Engineer: A leucine on a strand of our target, a bacterial universal stress protein, meets the binder with both its backbone and its side chain.

The target sequence is: MLIPTKILVPTDFSKYSDTALAQALDIAKEYNAKVYVLHVIHETIRRTLDGYITDAEDIKKAEKDMVKTTKKNLQNQINKFPLSKEVEVFTEIANGIPAEEILNVQKEKGIDLVVISSLGRTGLAKYFIGSVARNVLKSAECPVLLTK

The starting design, a 73-residue minibinder, is: MLKNKDFKVKLSEDGKSILFEYDDGISEAPLNKNEETGLYAVIFGEAMDKIRKDDKKFDALSKLIIEQLDSLN

The two are predicted to dock like this:
Amino acid sequence: MLIPTKILVPTDFSKYSDTALAQALDIAKEYNAKVYVLHVIHETIRRTLDGYITDAEDIKKAEKDMVKTTKKNLQNQINKFPLSKEVEVFTEIANGIPAEEILNVQKEKGIDLVVISSLGRTGLAKYFIGSVARNVLKSAECPVLLTK
Amino acid sequence: MLKNKDFKVKLSEDGKSILFEYDDGISEAPLNKNEETGLYAVIFGEAMDKIRKDDKKFDALSKLIIEQLDSLN
């Protein structure tokens, strides 16, 4: 029997991650669970910024601005759902490889349910599972609810 | 019933799970339905533990589970 207390919802701000967040909020309301909405800033994006900005102080400012923008985007996504006002919702930001950071947060926060979309930003394959979701499904140490 | 070379997948009679055969038994992936959207989602839990260590079998089973889930939505 699934009785979650801490639910992790990775998001790439796509309509597919919207579906995952909606499902997680519905479950969290039913079981009075906490919801953690996570965005992983991909390592490649950070390396691209480093390549265009050479001053160390300017690099720090760009990274700080990216985190600030990400937090605003997370709050905007959460605010689209009225249920977010009835559930404890937390935002999380990590830097790195998405599947690895999702699994790290799952362990670090003691997450007992991951809710993740089968598709990400590309959304291309009807019967295909995206690489982030596949890797999380293979390695997560708790149940994973897969949405479409 | 959906099937491929390695697996056969079907919806349980009560509609609450996706069933698949593995080893010498029938396993289940429970479904969760969002009450506001009516969309189904599927839980990958302990039933998948042995299969996820074999990449080819995991991919083959996951494809059928996704196909079955899509037919519900």
């Amino acid at each position: 029997m699934l009785i979650p207390t801490k639910i992790l919802v990775p998001t790439d701000f796509s309509k597919y991650s919207d579906t995952a967040l909606a499902q997680a909020l519905d479950i969290a309301k039913e079981y009075n669970a906490k919801v953690y909405v996570l965005h992983v800033i991909h390592e490649t994006i950070r390396r691209t910024l480093d390549g265009y900005i050479t001053d160390a102080e300017d690099i720090k400012k760009a990274e700080k601005d990216m985190v600030k923008t990400t937090k605003k985007n997370l709050q905007n996504q959460i605010n689209k759902f009225p249920l977010s006002k009835e559930v404890e919702v937390f935002t999380e930001i990590a830097n790195g490889i998405p599947a690895e950071e999702i699994l790290n947060v799952q362990k670090e926060k003691g997450i007992d349910l991951v809710v993740i979309s089968s598709l990400g930003r590309t959304g291309l394959a009807k019967y295909f599972i995206g690489s982030v979701a596949r890797n999380v499904l293979k390695s997560a140490e708790c149940p994973v609810l897969l949405t479409k | 019933m959906l099937k491929n070379k390695d697996f056969k997948v079907k919806l349980s009679e009560d509609g609450k799970s996706i069933l698949f055969e593995y080893d010498d038994g029938i396993s289940e992936a429970p479904l969760n339905k969002n009450e506001e959207t009516g969309l189904y989602a599927v839980i990958f839990g302990e039933a998948m533990d042995k299969i996820r260590k074999d990449d080819k079998k995991f991919d083959a089973l996951s494809k059928l589970i996704i196909e079955q889930l899509d037919s519900l939505n």

How do they fit together?

Analyst: That leucine is L146. The binder's fifth strand pairs with the target strand carrying it, while the binder's second helix lies against target Y127, R134, L137 and K138. Every structure and outcome here is computed, with no experiment behind it.

Engineer: With the starting design as the incumbent, what does L69Y do?

Analyst: It scores far below the incumbent. Binder L69, on the second helix, rests against target K148. With tyrosine, the model finds no reliable placement for the binder. The ring may be too bulky there, though that is an inference.

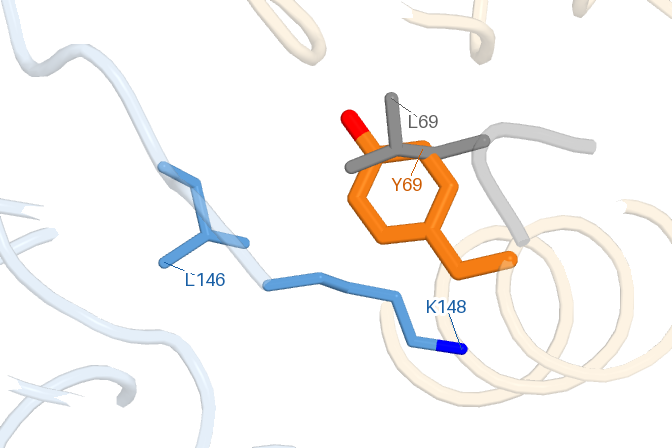
L69Y is shown with the old side chain in gray, the new one in orange, and target L146 and K148 in blue. Dashes in these pictures mark polar contacts in a single prediction; the text counts only contacts that most of the models share.

Engineer: How about F44N, on the fifth strand?

Analyst: Predicted binding is far weaker. Binder F44 lays its ring against target L137 and L146, and its backbone hydrogen-bonds to that of target V144. Asparagine yields no trustworthy complex, probably because a small polar group cannot cover those leucines.

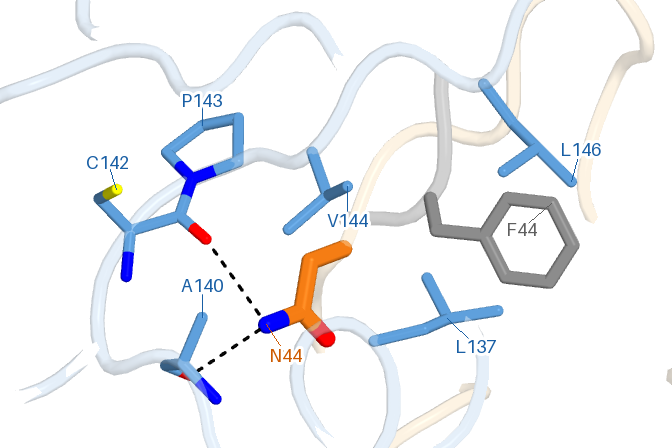
F44N is shown with target L137, V144 and L146.

Engineer: And V42W, on the same strand?

Analyst: That design is much less likely to bind, by the model. Binder V42 pairs its backbone with target L146 and touches that leucine too. The docking becomes uncertain with tryptophan, whose size may keep the strands apart.

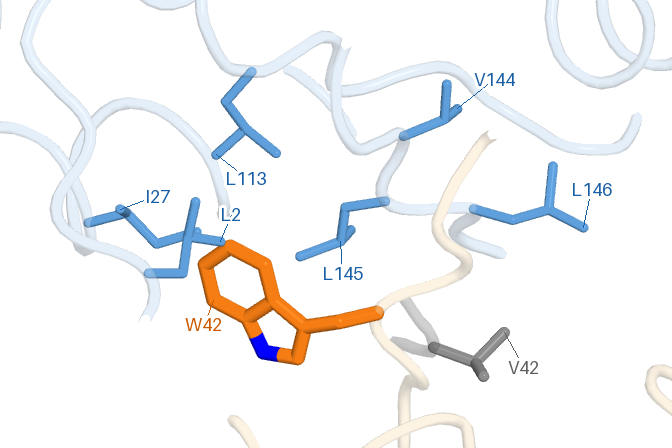
V42W appears among target I27, V144, L145 and L146.

Engineer: What happens with F58D?

Analyst: It comes out far behind in the prediction. Binder F58 reaches from the second helix to target L137 and K138, and the aspartate design has no dependable bound structure. A short, charged group is presumably a poor partner for a leucine and the hydrocarbon stem of a lysine.

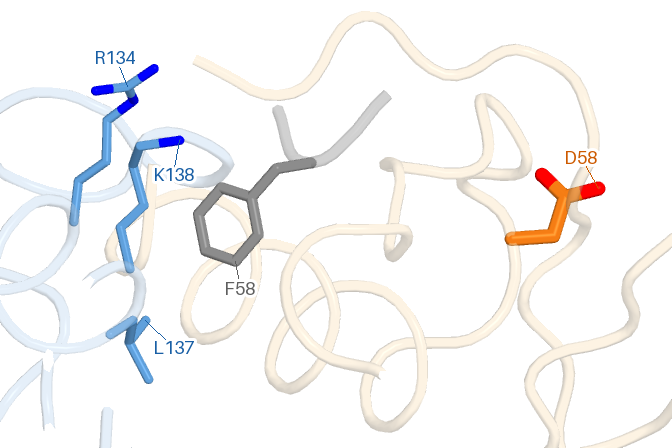
F58D is laid onto the earlier design's pose, beside target R134, L137 and K138.

Engineer: Where does D55Y land?

Analyst: Far below the incumbent. Binder D55, on the second helix, forms a salt bridge with target K138, which tyrosine only grazes. Binder R52 also loses its backbone hydrogen bond to that lysine, and binder I66 and D70 come off target Y127, although binder N32 gains contact with target L145. The charge pair seems to help seat the whole helix.

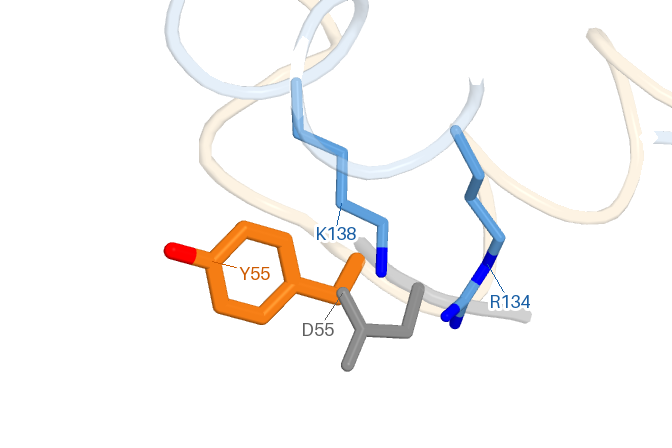
D55Y is shown with target R134 and K138.

Engineer: What about A41K?

Analyst: It is predicted to impair binding severely. Binder A41, on the fifth strand, tucks its methyl group among target Q23, L145 and T147. With lysine the model cannot settle on an arrangement, which suggests too little room for a long, charged side chain.

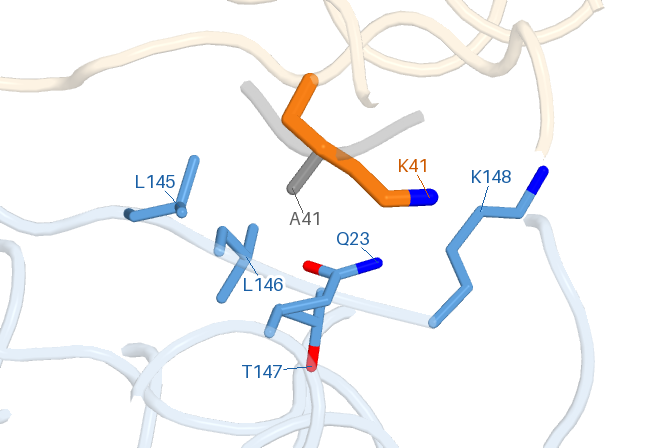
A41K appears with target Q23, L145 and T147.

Engineer: How does F44P fare?

Analyst: Predicted binding is much weaker. The binder shifts, and proline lies against target E141, C142 and P143 in place of L137 and L146. Binder V42 takes over the backbone bond to target V144, while binder N32 and N34 lose their hydrogen bonds to target Q23. Proline lacks both an aromatic ring and a backbone NH, which plausibly explains the slipped strand pairing.

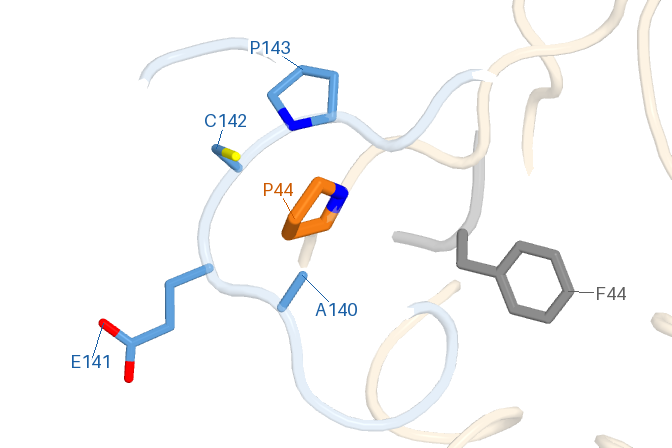
F44P is shown with the old binder laid onto the new pose, near target E141, C142 and P143.

Engineer: And R52K, on the first helix?

Analyst: It scores above the incumbent and replaces it. Binder R52 touches target K138, hydrogen-bonds to it through the backbone, and also bonds to the backbone of target L137. Lysine keeps the K138 contacts and the positive charge but drops the L137 bond. Its slimmer tip may fit more easily, but the contacts don't explain the gain.

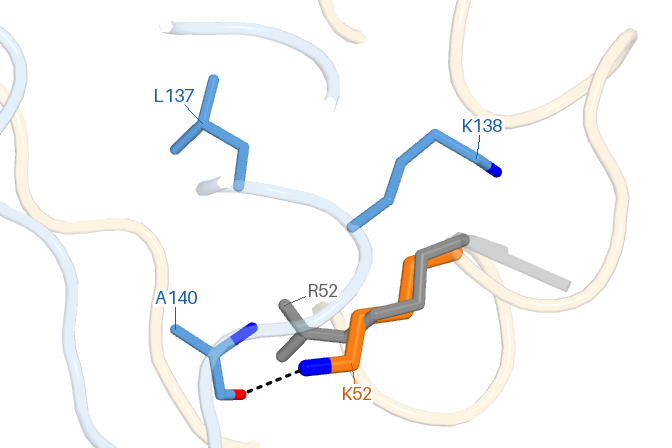
R52K is shown beside target L137, K138 and A140.

Engineer: With R52K carried forward, what does F44M do?

Analyst: It comes out behind in the prediction. Methionine keeps the backbone bond to target V144 and the contact with L137, but leaves target L146, which binder V42 now touches again. A flexible hydrophobic chain appears to be only a partial substitute for a flat ring.

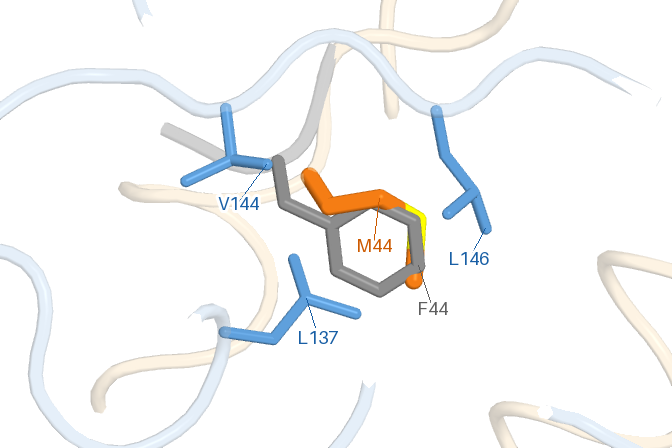
F44M appears with target L137, V144 and L146.

Engineer: How does V42I compare?

Analyst: It is less likely to bind, by the model. In this incumbent, binder V42 holds target L146 only through the backbone. Isoleucine keeps that bond and adds side-chain contact, and binder N32 picks up target L145. Those additions don't account for the decline, though alongside tryptophan it hints that extra bulk is unwelcome here.

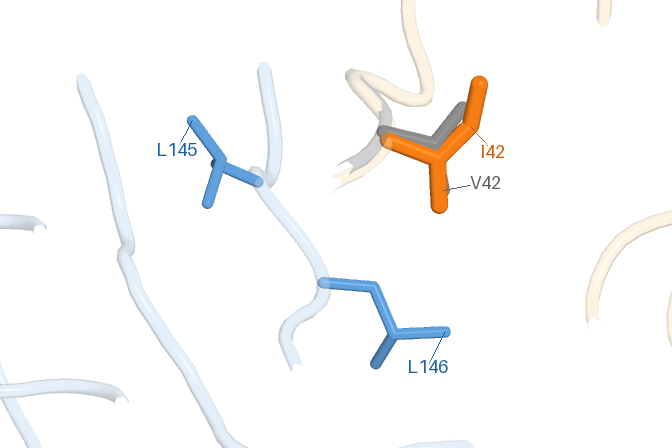
V42I is shown with target L145 and L146.

Engineer: What comes of I66Y, on the second helix?

Analyst: Predicted binding is weaker. The incumbent's I66 nestles among target Y127, I129, L146 and K148. Tyrosine reaches target S118 and hydrogen-bonds to it, but gives up L146, which binder V42 contacts instead. The new polar bond apparently does not repay the loss of isoleucine's compact hydrophobic fit.

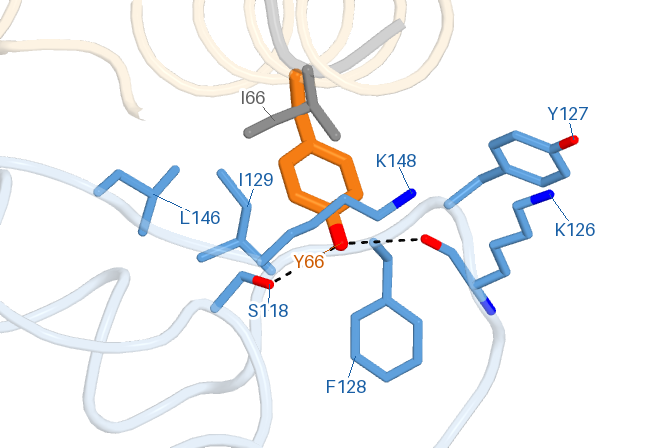
I66Y appears among target S118, Y127, I129, L146 and K148.

Engineer: What about F44Y?

Analyst: This change is predicted to improve binding, so the incumbent becomes R52K+F44Y. Tyrosine keeps the contact with target L137 and the backbone bond to V144. It leaves target L146 to binder V42, and binder N34 loses some contact with target Q23. Methionine makes much the same contacts yet falls behind, so I infer that the aromatic ring matters. No listed contact explains why the hydroxyl helps.

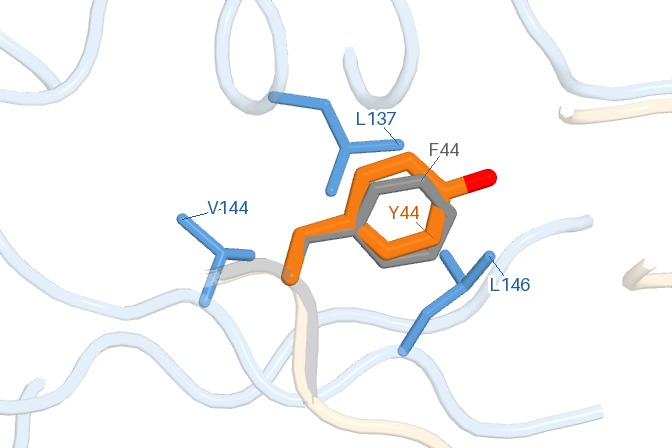
F44Y is shown with target L137, V144 and L146.

Engineer: And I66Y on this new incumbent?

Analyst: It scores far below. Tyrosine now touches target S118, F128 and K148, without the S118 hydrogen bond, and loses isoleucine's contacts with target Y127, I129 and L146. Binder Y44 gains L146, evidently without compensating. In both backgrounds, the ring seems to fit this hollow less well than isoleucine.

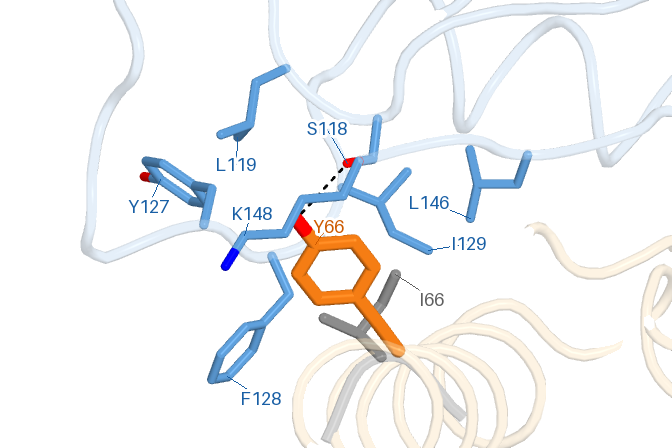
I66Y is shown among target S118, Y127, F128, I129, L146 and K148.

Engineer: What does D55W do?

Analyst: The design is far less likely to bind, by the model. Tryptophan cannot make aspartate's salt bridge to target K138, and no convincing complex emerges. As with tyrosine at this position, the cause could be the lost charge, the added bulk or both.

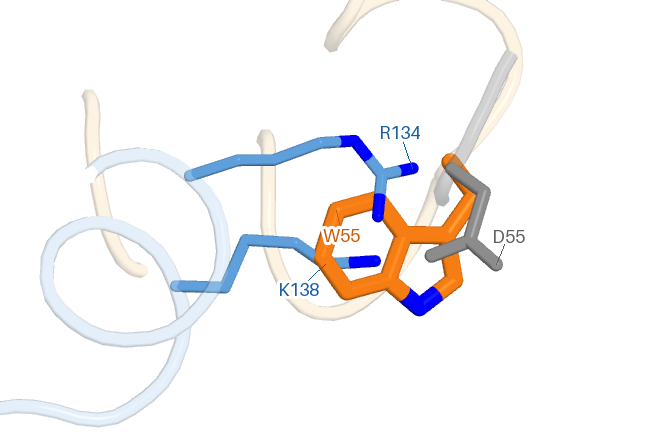
D55W is laid onto the earlier design's pose, next to target R134 and K138.

Engineer: How about E67V?

Analyst: It comes out far behind in the prediction. Binder E67, on the second helix, leans on target Y127, and so does valine, so the local contact leaves the result unexplained. Binder E35 does end up near target D26, where like charges could repel. Valine's branched side chain is also generally less suited to a helix, but neither cause is certain.

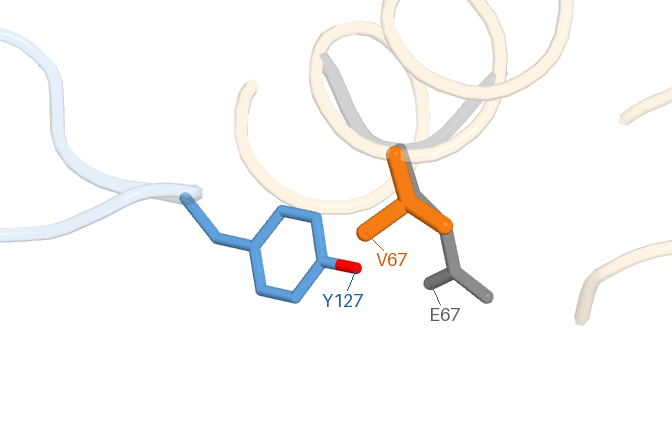
E67V appears beside target Y127.

Engineer: And A41I?

Analyst: Predicted binding is far weaker. Alanine's fit among target Q23, L145 and T147 gives way to a binder the model cannot place with confidence. Since hydrophobic isoleucine fares as poorly as charged lysine, size is the likelier problem.

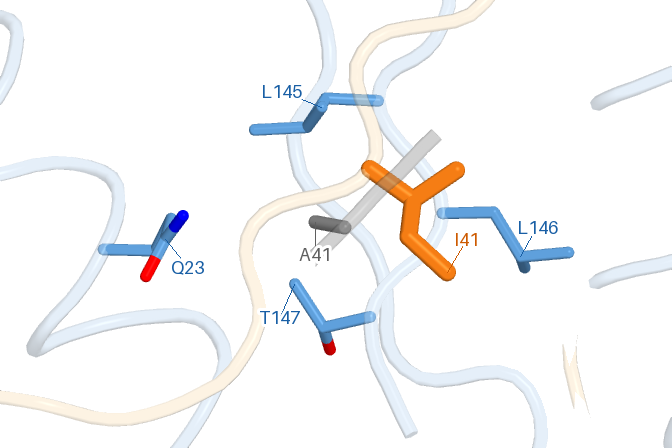
A41I is laid onto the earlier design's pose, with target Q23, L145 and T147.

Engineer: Which design is best overall?

Analyst: R52K+F44Y, which scores far above the starting design and has a confidently predicted interface. In it, binder K52 rests on target K138 and hydrogen-bonds to the backbone of target A140.

Its sequence is: MLKNKDFKVKLSEDGKSILFEYDDGISEAPLNKNEETGLYAVIYGEAMDKIKKDDKKFDALSKLIIEQLDSLN

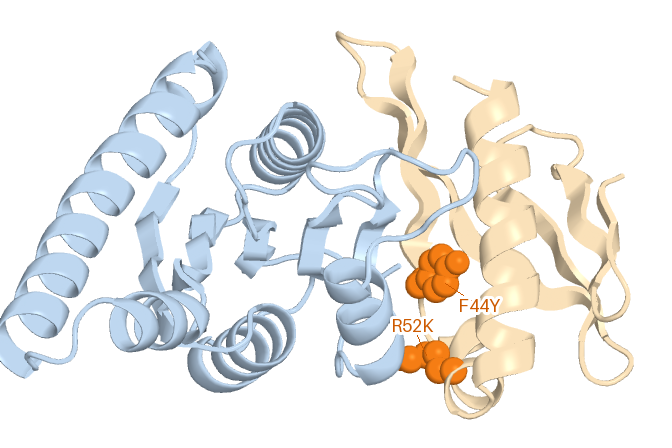
The whole final complex shows the target in pale blue and the binder in pale orange, with the side chains changed by R52K+F44Y as orange spheres.

Engineer: So what does this target want from a binder?

Analyst: The predictions favor a strand that pairs with target L146 and V144 through the backbone of binder positions 42 and 44. Along it they prefer a tiny alanine at 41, a compact valine at 42, and an aromatic ring at 44 against target L137, with tyrosine ahead of phenylalanine.

On the binder's helices, they favor surrounding target K138 with lysine at 52, aspartate at 55 and phenylalanine at 58, and meeting target Y127 with isoleucine at 66 and glutamate at 67. Binder D59 and D70 form salt bridges with target R134 and K148, and binder N32 and N34 hydrogen-bond to target Q23, though no change tests those positions.

The predictions disfavor added bulk at binder positions 41, 42, 66 and 69, losing the ring at 44 or 58, trading the acid at 55 for an aromatic, and valine at 67.